The binder covers a largely helical surface of ribosome-binding factor A, from the Bacteroidota/Chlorobiota group, together with adjoining loops. The binder is an antibody Fv, and its residues are numbered sequentially along each chain rather than by an antibody scheme. All structures and binding outcomes here come from computation, with no experimental measurement behind them.

Target sequence: MSIRTERVASLIREELGTMLSREFSGSMEFGFTTVTETRVTPDLRTARVFVSIMGSAAKVEKTMAQIEKKKAYYRSELAERINLKFAPAIEFRLDKSLDNAMHIEELIKQIHKDDPKQPKDE

Starting binder: VH: QVQLVESGGGVVQPGRSLRLSCAASGFDIELNKMHWVRQAPGKGLEWVAVIWAFEGDKSYIESVKGRFTISRDNSKNTLYLQMNSLRVEDTAVYYCALLLQYSPRGMANWGQGTLVTVSS VL: DVVMTQSPLSLAVTLGQPASISCRSTQSLRDDFGRTYLNWFQQRPGQSPRRLIYKASNRDSGVPDRFSGSESGTDFTLKISRVEAEDVGLYYCMQGLQTPNTFGQGTKVEIK

A model of the two together, with the target as the first chain:
Amino acid sequence: MSIRTERVASLIREELGTMLSREFSGSMEFGFTTVTETRVTPDLRTARVFVSIMGSAAKVEKTMAQIEKKKAYYRSELAERINLKFAPAIEFRLDKSLDNAMHIEELIKQIHKDDPKQPKDE
Amino acid sequence: QVQLVESGGGVVQPGRSLRLSCAASGFDIELNKMHWVRQAPGKGLEWVAVIWAFEGDKSYIESVKGRFTISRDNSKNTLYLQMNSLRVEDTAVYYCALLLQYSPRGMANWGQGTLVTVSS
Amino acid sequence: DVVMTQSPLSLAVTLGQPASISCRSTQSLRDDFGRTYLNWFQQRPGQSPRRLIYKASNRDSGVPDRFSGSESGTDFTLKISRVEAEDVGLYYCMQGLQTPNTFGQGTKVEIK
């Protein structure tokens, strides 16, 4: 992966992160949204943008739908902010790493609630 | 602090060439859309050329196409304008500029300019 | 190409009085999202230009609040609410929607 590709990916993450965070901050309808990772193709034509959305499953789904509805706007605004003639096409993906971490944490709490049901001697 | 410093202007005969330089500091030219704008003595401003960030796509006014080339050297943080087949009507002060449409990331800074005089 | 036409081309103003400069484009400067790509620049005598207004009505950083910009369709206006001595110079509108970017002819502001 080239230094140029990494620099563009970092800029996209910063700018889209700011846009999404501000748009959904304090919303009762949508979940708080952050950009966790961005990958850009070497030709700078496509950017895959991973987002983390806080909230219920329904709120997450509604937020993703709104992000997709405004995809053209985000692409246009991104081109303005990072000074590209043609912004890369944006593919939004939900990052479920936080949900997995919380699920694991809940499983750990369940195990400790039944402590000391230890593995046997065995 | 953002600074732009042009150099390379001078007096040349028609048909000759000059290369203008614009040394940039306080920002990275690879990350920014950079422009050349000129102003003939006693006249208004005329946009000449642009180079976009990263891929470095370029665009020019019609009167300079095929004669002028905008370019940059990212390692030296320097913008260039190669001017070939110069004509008397190219006589002007040449500015390099950040002509950004969006703030707060956009800085509308201009250099002090360098004079190009094309005369017999 | 988009043609930008300024009026007046010259304006003499008494200190402390308002000044108004008009700019008209031959076509809309709006993109599909309603953003208007019109800039105003000031060039003081012997100096390089500086941006005053971007996107038709937003003051640039460090620009006094006596400067304001407005739009109505393809007509744009720069106003100075109370002209000061340092406001003497040339003023240009410029469209940034498409290349080639184009400037108006300029308006010279003087103190009378």
């Amino acid at each position: 992966m080239s230094i140029r590709t990494e620099r563009v990916a970092s800029l996209i993450r910063e700018e889209l992160g700011t846009m999404l965070s501000r748009e959904f901050s304090g919303s009762m309808e949508f979940g708080f949204t952050t950009v966790t990772e961005t990958r850009v193709t070497p030709d700078l034509r496509t950017a895959r943008v991973f987002v983390s959305i806080m909230g219920s499953a329904a709120k997450v789904e509604k937020t993703m739908a709104q992000i997709e509805k405004k995809k053209a706007y985000y692409r246009s605004e991104l081109a303005e902010r990072i000074n590209l003639k043609f912004a890369p096409a944006i593919e939004f993906r939900l990052d479920k790493s936080l949900d997995n971490a919380m699920h694991i944490e809940e499983l750990i709490k369940q195990i400790h609630k039944d402590d000391p049901k230890q593995p046997k001697d065995e | 602090q953002v600074q732009l410093v042009e150099s390379g202007g001078g007096v040349v005969q028609p048909g000759r060439s000059l290369r203008l330089s614009c040394a940039a500091s306080g920002f990275d030219i690879e990350l920014n859309k950079m422009h050349w704008v000129r102003q003939a003595p006693g006249k208004g401003l005329e946009w000449v050329a642009v180079i976009w960030a990263f891929e470095g796509d370029k665009s020019y006014i019609e009167s300079v196409k095929g004669r002028f080339t905008i370019s940059r050297d990212n390692s030296k943080n320097t913008l260039y304008l190669q001017m070939n087949s110069l004509r008397v009507e190219d006589t002007a002060v040449y500015y390099c500029a950040l002509l950004l449409q969006y703030s707060p990331r956009g800085m509308a800074n201009w250099g002090q300019g360098t004079l190009v005089t094309v005369s017999s | 190409d988009v043609v930008m036409t300024q009026s007046p081309l010259s304006l003499a103003v008494t200190l402390g009085q308002p000044a108004s400069i008009s700019c008209r484009s031959t076509q809309s400067l709006r993109d599909d999202f309603g953003r208007t790509y019109l800039n105003w620049f000031q060039q003081r005598p012997g100096q390089s230009p500086r941006r005053l207004i971007y996107k038709a009505s937003n003051r640039d950083s460090g620009v006094p609040d006596r400067f304001s910009g407005s739009e109505s369709g393809t007509d744009f206006t720069l106003k100075i609410s109370r002209v000061e001595a340092e406001d003497v110079g040339l003023y240009y509108c410029m469209q940034g929607l498409q290349t080639p970017n184009t400037f108006g002819q300029g308006t010279k502001v003087e103190i009378k």

One helical stretch of the target presents basic Arg4 and Arg7, hydrophobic Val8 and Leu11, and acidic Glu14 and Glu15. Another carries Ala72, Tyr73, Ser76, Glu77, Glu80 and Arg81, and leads into a loop running from Asn83 to Phe86. A separate loop contributes Leu44 and Arg45.

At the start, heavy-chain CDR-H1 and CDR-H2 cover the target's basic and hydrophobic patch and its Asn83 loop, while CDR-H3 reaches Glu15 and Arg81. Light-chain CDR-L1 lies along the target helix from Ala72 to Glu80. Each variant is compared with the parent sequence, meaning the best design up to that point.

Following heavy-chain Met107 to Ile and light-chain Thr99 to Ile, the complex shows essentially unchanged predicted binding. These positions, in CDR-H3 and CDR-L3, make no steady contact with the target before or after, so the isoleucines have no evident partner. The parent sequence stays.

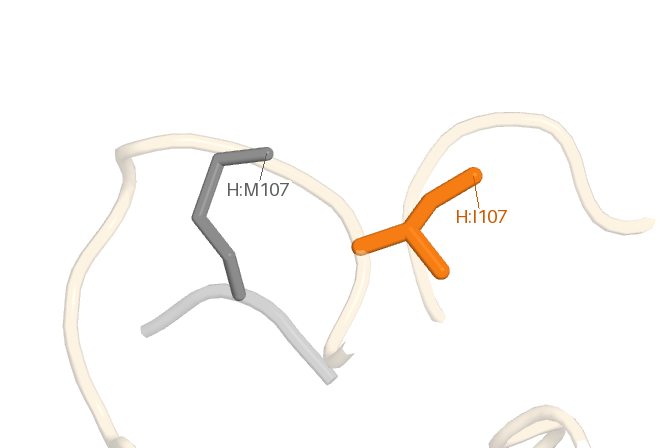
Heavy-chain Met107 to Ile, with the old binder laid onto the new pose and no target residue near enough to draw; close-ups show old side chains in gray, new ones in orange and target residues in blue. Only one of the repeated predictions is pictured each time, with dashes for its possible hydrogen bonds; only those that persist from model to model count as bonds in the text.

The combination of heavy-chain Glu30 to Gly, light-chain Phe33 to Thr and light-chain Arg35 to Lys seems to hurt predicted binding severely. In the parent, Glu30 pairs with target Arg7, Phe33 rests against target Ala72, Tyr73 and Ser76, and Arg35 engages target Ser76 and Glu77. The variant cannot be placed reliably on the target and is dropped. Removing a negative charge and an aromatic ring together may be too much, but the individual effects cannot be separated.

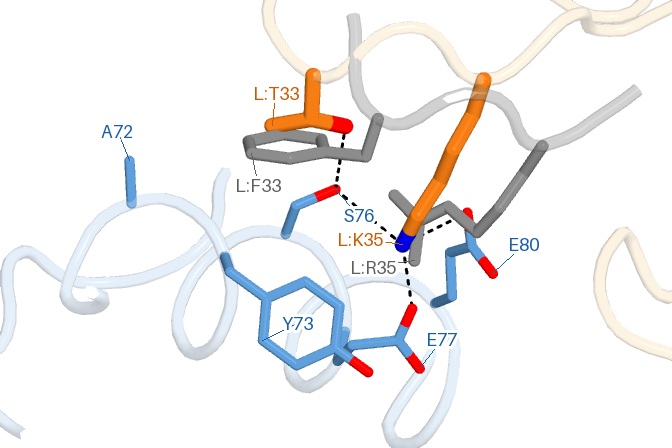
Light-chain Arg35 to Lys and Phe33 to Thr, with target Ala72, Tyr73, Ser76, Glu77 and Glu80.

With heavy-chain Asn32 to Gln in place, the binder is predicted to outbind the parent sequence. Both amides hydrogen-bond to target Asn83 from CDR-H1, so the contacts alone do not explain the gain. The extra methylene may let the bond form with a more comfortable geometry. Gln32 is carried forward.

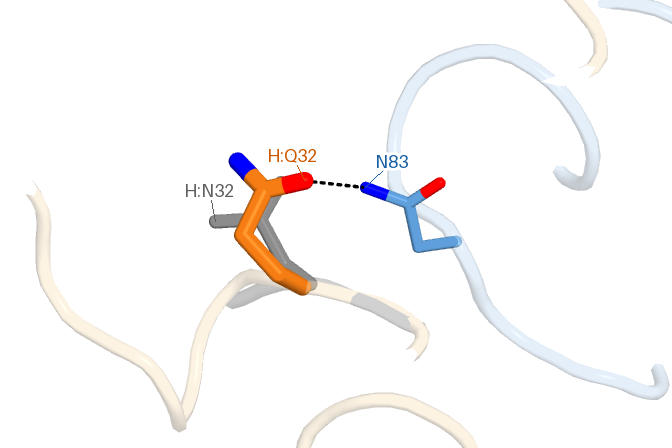
Heavy-chain Asn32 to Gln, with target Asn83.

The predicted affinity conferred by light-chain Arg35 to His trails that of the parent sequence. Arginine here hydrogen-bonds to target Ser76 and, in the current parent, forms salt bridges with both Glu77 and Glu80. Histidine manages only a hydrogen bond to Glu77, and heavy-chain Leu31 also loses its packing against target Arg7. A shorter, mostly neutral side chain is probably a poor match for the two carboxylates, and Arg35 stays.

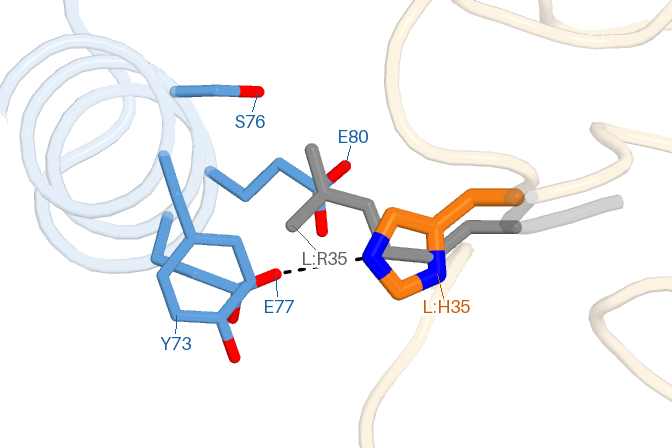
Light-chain Arg35 to His, with target Tyr73, Ser76, Glu77 and Glu80.

Following heavy-chain Glu55 to Pro and light-chain Arg35 to Ile, the complex shows severely impaired predicted binding. No dependable docking emerges. Isoleucine cannot supply the salt bridges of Arg35, while proline replaces a residue lying against target Leu44 and may distort CDR-H2. Either could contribute, and neither is kept.

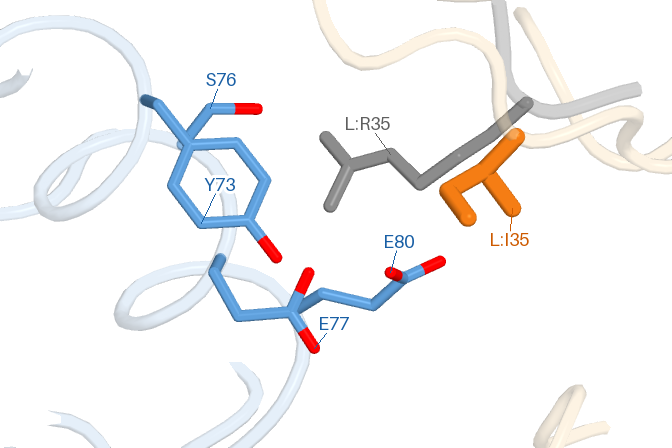
Light-chain Arg35 to Ile, with the variant laid onto the earlier pose beside target Tyr73, Ser76, Glu77 and Glu80.

Pairing heavy-chain Glu55 to Asp with heavy-chain Asp57 to Ile seems to help predicted binding. The shorter acid at position 55 gives up close packing against target Leu44 and only grazes Arg4, Leu44 and Leu84. At position 57, aspartate lies against target Lys85, whereas isoleucine covers both Lys85 and Phe86. A hydrocarbon side chain plausibly suits the lysine's aliphatic stem and the neighbouring ring, although neither substitution is tested alone. Both enter the parent sequence.

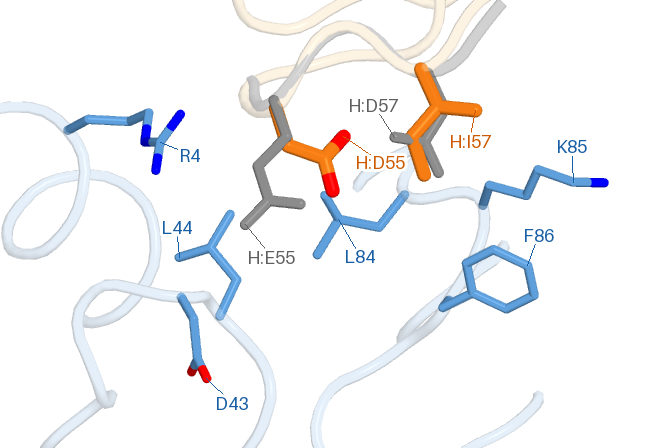
Heavy-chain Glu55 to Asp and Asp57 to Ile, with target Arg4, Asp43, Leu44, Leu84, Lys85 and Phe86.

With light-chain Asp32 to Glu, Arg35 to Lys and Asn101 to Phe in place, the binder is expected to outbind the parent sequence. Lys35 keeps the salt bridges to target Glu77 and Glu80 but lacks the hydrogen bond to Ser76. Positions 32 and 101 have no steady target contact in either form. Elsewhere, heavy-chain Arg105 gains a salt bridge to target Glu14, and light-chain Tyr37 loses its hydrogen bond to Glu80. The source of the gain is unclear, but lysine appears able to serve the acidic pair. All three substitutions are carried forward.

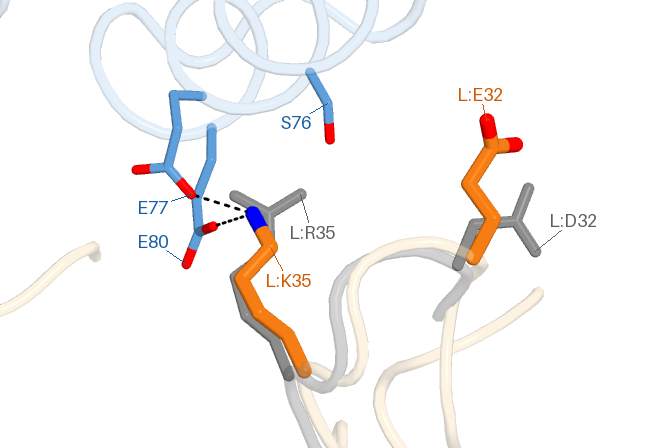
Light-chain Arg35 to Lys and Asp32 to Glu, with target Ser76, Glu77 and Glu80.

The predicted affinity conferred by light-chain Lys55 to Pro roughly equals that of the parent sequence. This CDR-L2 position loses its salt bridge to target Glu80, and heavy-chain Arg105 lets go of target Glu14. Both pairings therefore look dispensable, the first perhaps because light-chain Lys35 already serves Glu80. The parent is retained.

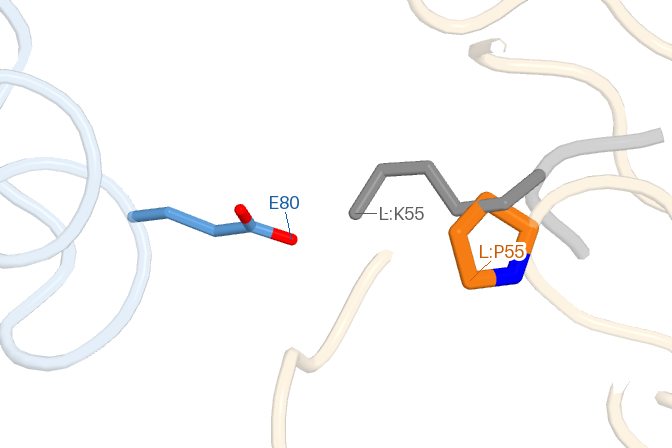
Light-chain Lys55 to Pro, with target Glu80.

Following heavy-chain Gly106 to Ala and Met107 to Val, the complex shows about the same modelled binding. Neither CDR-H3 position touches the target steadily, before or after. Nearby heavy-chain Tyr102 stops packing against target Arg81 at no apparent cost. The substitutions are not adopted.

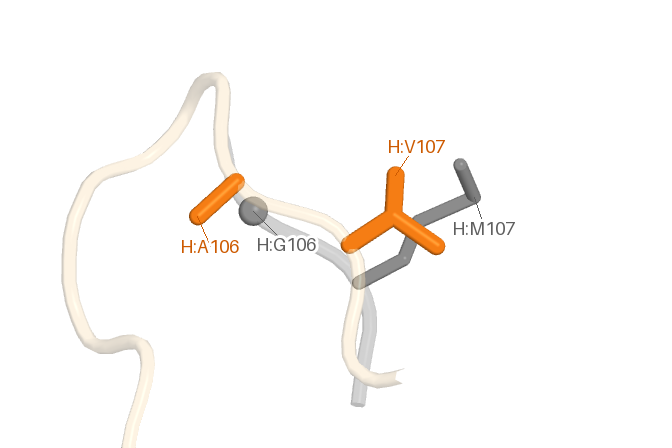
Heavy-chain Gly106 to Ala and Met107 to Val, with no target residue near enough to draw.

Combining heavy-chain Gly106 to Ala with light-chain Thr99 to Ile seems to matter little for predicted binding. Ala106 stays clear of the target, and Ile99 only brushes target Lys85. Light-chain Tyr37 regains its hydrogen bond to target Glu80, while the contacts of heavy-chain Tyr102 with target Arg81 and heavy-chain Arg105 with target Glu14 lapse. These shifts may be minor or may offset one another, and the parent stands.

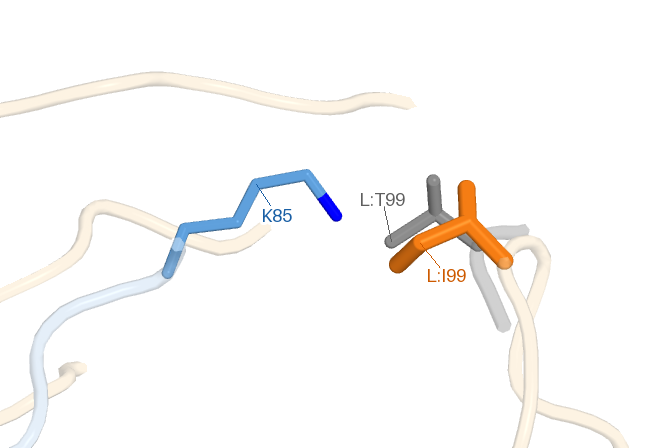
Light-chain Thr99 to Ile, with target Lys85.

With heavy-chain Ala53 to Gly and light-chain Lys35 to Arg in place, the binder is predicted to underperform the parent sequence. Gly53 preserves the backbone-to-backbone hydrogen bond with target Asn83 but loses alanine's packing against that residue. Arg35 keeps both salt bridges and restores contact with target Ser76. New hydrogen bonds also link the heavy-chain Phe54 backbone to target Arg4 and light-chain Tyr37 to target Glu80, yet the variant is rejected. The missing methyl group and a looser CDR-H2 could be responsible, but so could the return to arginine.

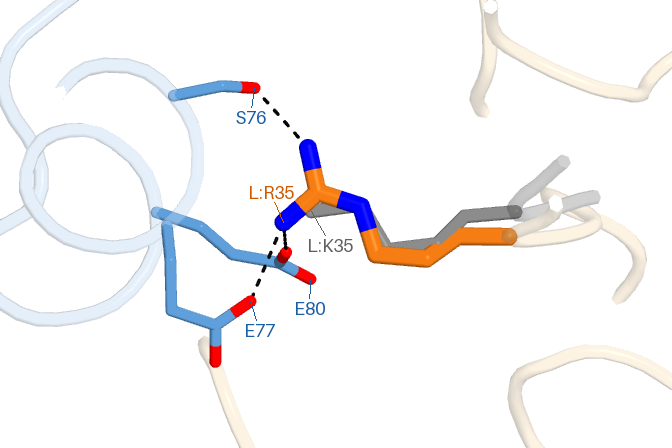
Light-chain Lys35 to Arg, with target Ser76, Glu77 and Glu80.

The predicted affinity conferred by heavy-chain Trp52 to Asp falls far below that of the parent sequence. The tryptophan lies across target Leu84 and Lys85, and with aspartate the model finds no convincing arrangement of the complex. Although an acid might seem a natural partner for lysine, this spot apparently needs a broad nonpolar face. Trp52 stays.

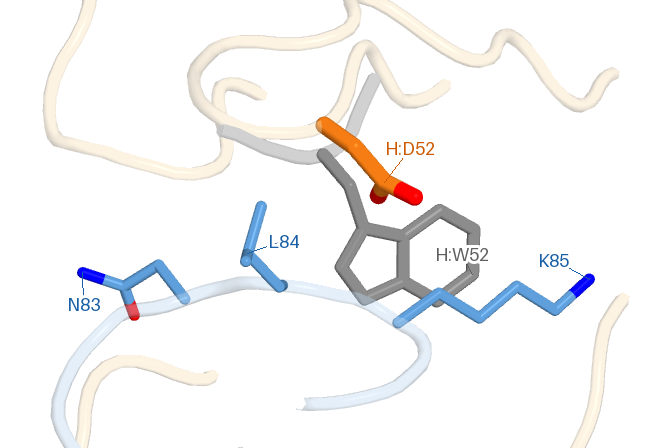
Heavy-chain Trp52 to Asp, with target Asn83, Leu84 and Lys85.

Following heavy-chain Met107 to Val, light-chain Lys55 to Pro and light-chain Thr99 to Ile, the complex shows practically unchanged predicted binding. Val107 has no steady target contact, Ile99 skims target Lys85, and Pro55 again gives up the salt bridge to target Glu80. Substitutions tolerated in earlier variants remain tolerated together, and the parent is unchanged.

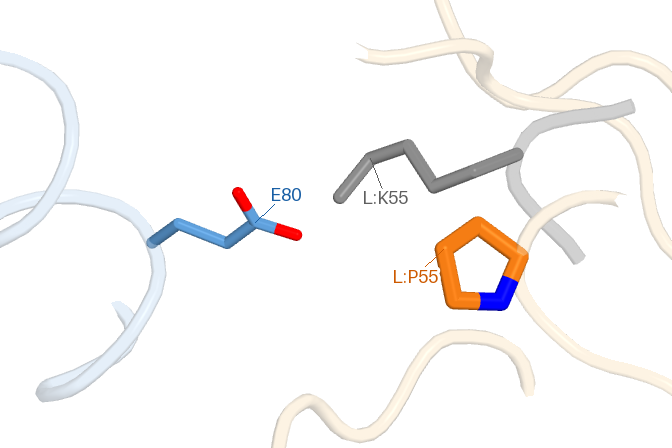
Light-chain Lys55 to Pro, with target Glu80.

Making heavy-chain Phe54 to Leu together with light-chain Phe33 to Ala seems to hurt predicted binding badly. Phe54 spans target Arg4, Val8, Leu11 and Leu84, whereas leucine reaches only Leu84. Ala33 retains just glancing contact with target Tyr73 and Ser76. Light-chain Asp31 and Lys35 pick up hydrogen bonds to target Ser76, but these apparently cannot replace the surface buried by the rings. How the loss divides between the two sites is unknown, and both phenylalanines stay.

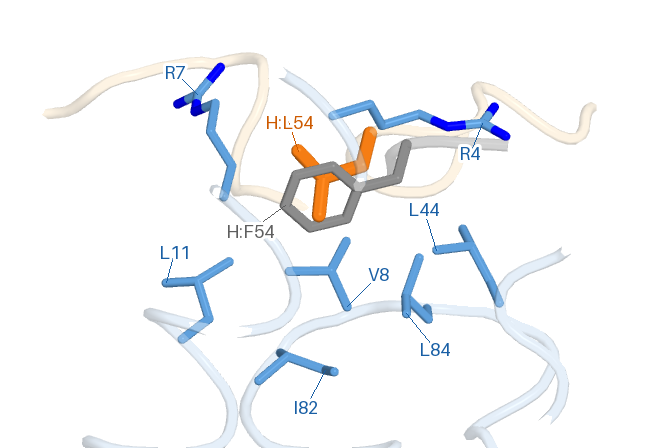
Heavy-chain Phe54 to Leu, with target Arg4, Arg7, Val8, Leu11, Leu44, Ile82 and Leu84.

With heavy-chain Leu31 to Phe, heavy-chain Tyr102 to Ala and light-chain Lys55 to Leu in place, the binder is expected to underperform the parent sequence. Phe31 keeps leucine's contacts with target Arg7 and Asn83 and adds Leu11, but heavy-chain Phe54 loses touch with target Arg4. Ala102 abandons tyrosine's packing against target Glu80 and Arg81, and Leu55 forms no salt bridge. Because proline at light-chain position 55 loses that bridge harmlessly, the missing tyrosine or crowding by Phe31 is the likelier cause. None is kept.

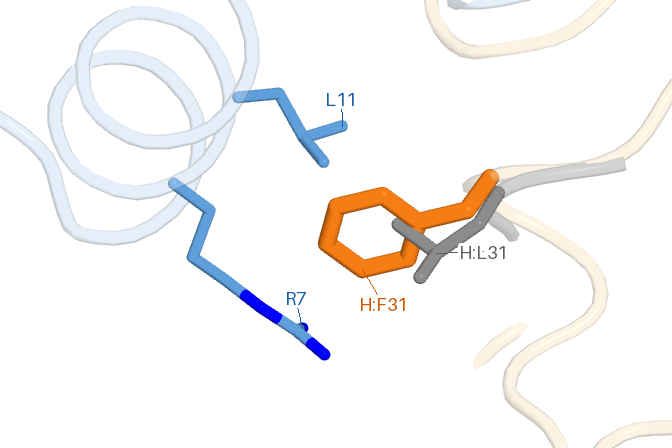
Heavy-chain Leu31 to Phe, with target Arg7 and Leu11.

The predicted affinity conferred by heavy-chain Asp28 to Asn and Glu30 to Arg trails that of the parent sequence. Asp28 pairs with target Arg7, and Glu30 with both Arg4 and Arg7, while neither replacement makes a steady contact. Neutralizing one acid and reversing the other probably spoils the charge match with this basic patch. Both acids are retained.

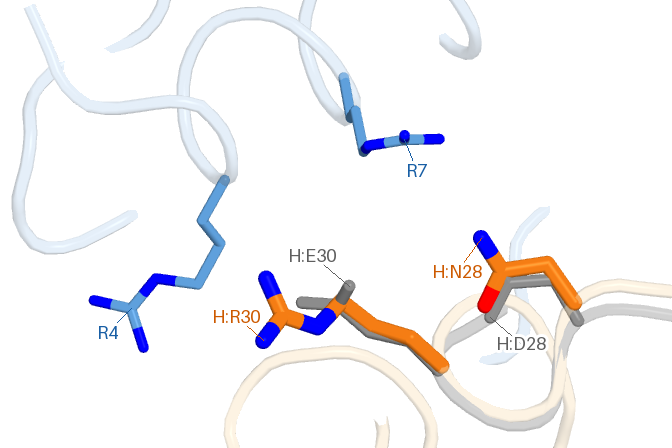
Heavy-chain Glu30 to Arg and Asp28 to Asn, with target Arg4 and Arg7.

Following heavy-chain Ala53 to Ile, the complex shows sharply impaired predicted binding. Position 53 loses both its packing and its backbone hydrogen bond with target Asn83. Heavy-chain Leu31 also stops packing against target Arg7, and heavy-chain Tyr102 against target Glu80, although hydrogen bonds to target Arg4 and Ser76 appear elsewhere. Since both glycine and alanine allow the backbone bond, the branched side chain probably holds the two loops apart. Ala53 stays.

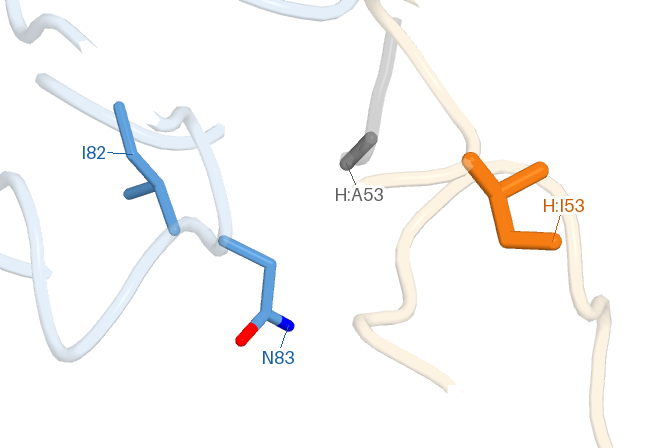
Heavy-chain Ala53 to Ile, with target Ile82 and Asn83.

The best design overall carries heavy-chain Asn32 to Gln, Glu55 to Asp and Asp57 to Ile, with light-chain Asp32 to Glu, Arg35 to Lys and Asn101 to Phe. It is predicted to bind far better than the starting binder, and its interface is modelled with confidence. In this model, heavy-chain Asp55 forms a salt bridge with target Arg45.

Final binder: VH: QVQLVESGGGVVQPGRSLRLSCAASGFDIELQKMHWVRQAPGKGLEWVAVIWAFDGIKSYIESVKGRFTISRDNSKNTLYLQMNSLRVEDTAVYYCALLLQYSPRGMANWGQGTLVTVSS VL: DVVMTQSPLSLAVTLGQPASISCRSTQSLRDEFGKTYLNWFQQRPGQSPRRLIYKASNRDSGVPDRFSGSESGTDFTLKISRVEAEDVGLYYCMQGLQTPFTFGQGTKVEIK

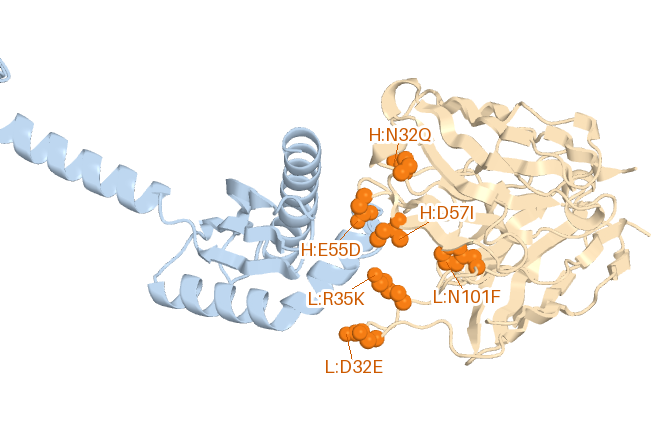
The whole final complex, with the target in pale blue, the binder in pale orange and side chains that differ from the start as orange spheres.

The predictions favor a binder that fits closely around the target's Asn83 loop. Heavy-chain Gln32 supplies a hydrogen bond, small Ala53 lets the backbones meet, and Trp52 covers target Leu84 and Lys85. Bulk at position 53 and a small acid at position 52 are the clearest things to avoid. On evidence from combined substitutions, the predictions also favor heavy-chain Ile57 against target Lys85 and Phe86, heavy-chain Phe54 on the hydrophobic patch, light-chain Phe33 against target Tyr73, and keeping heavy-chain Tyr102.

Around these contacts, the predictions favor matched charges: acids at heavy-chain positions 28 and 30 for target Arg4 and Arg7, and a long cation at light-chain position 35 for target Glu77 and Glu80, with lysine in the best design. Variants that remove these charges or shrink the aromatic rings are predicted to bind less well. The substitutions tried at heavy-chain positions 106 and 107 and light-chain position 99, like proline at light-chain position 55, make little predicted difference.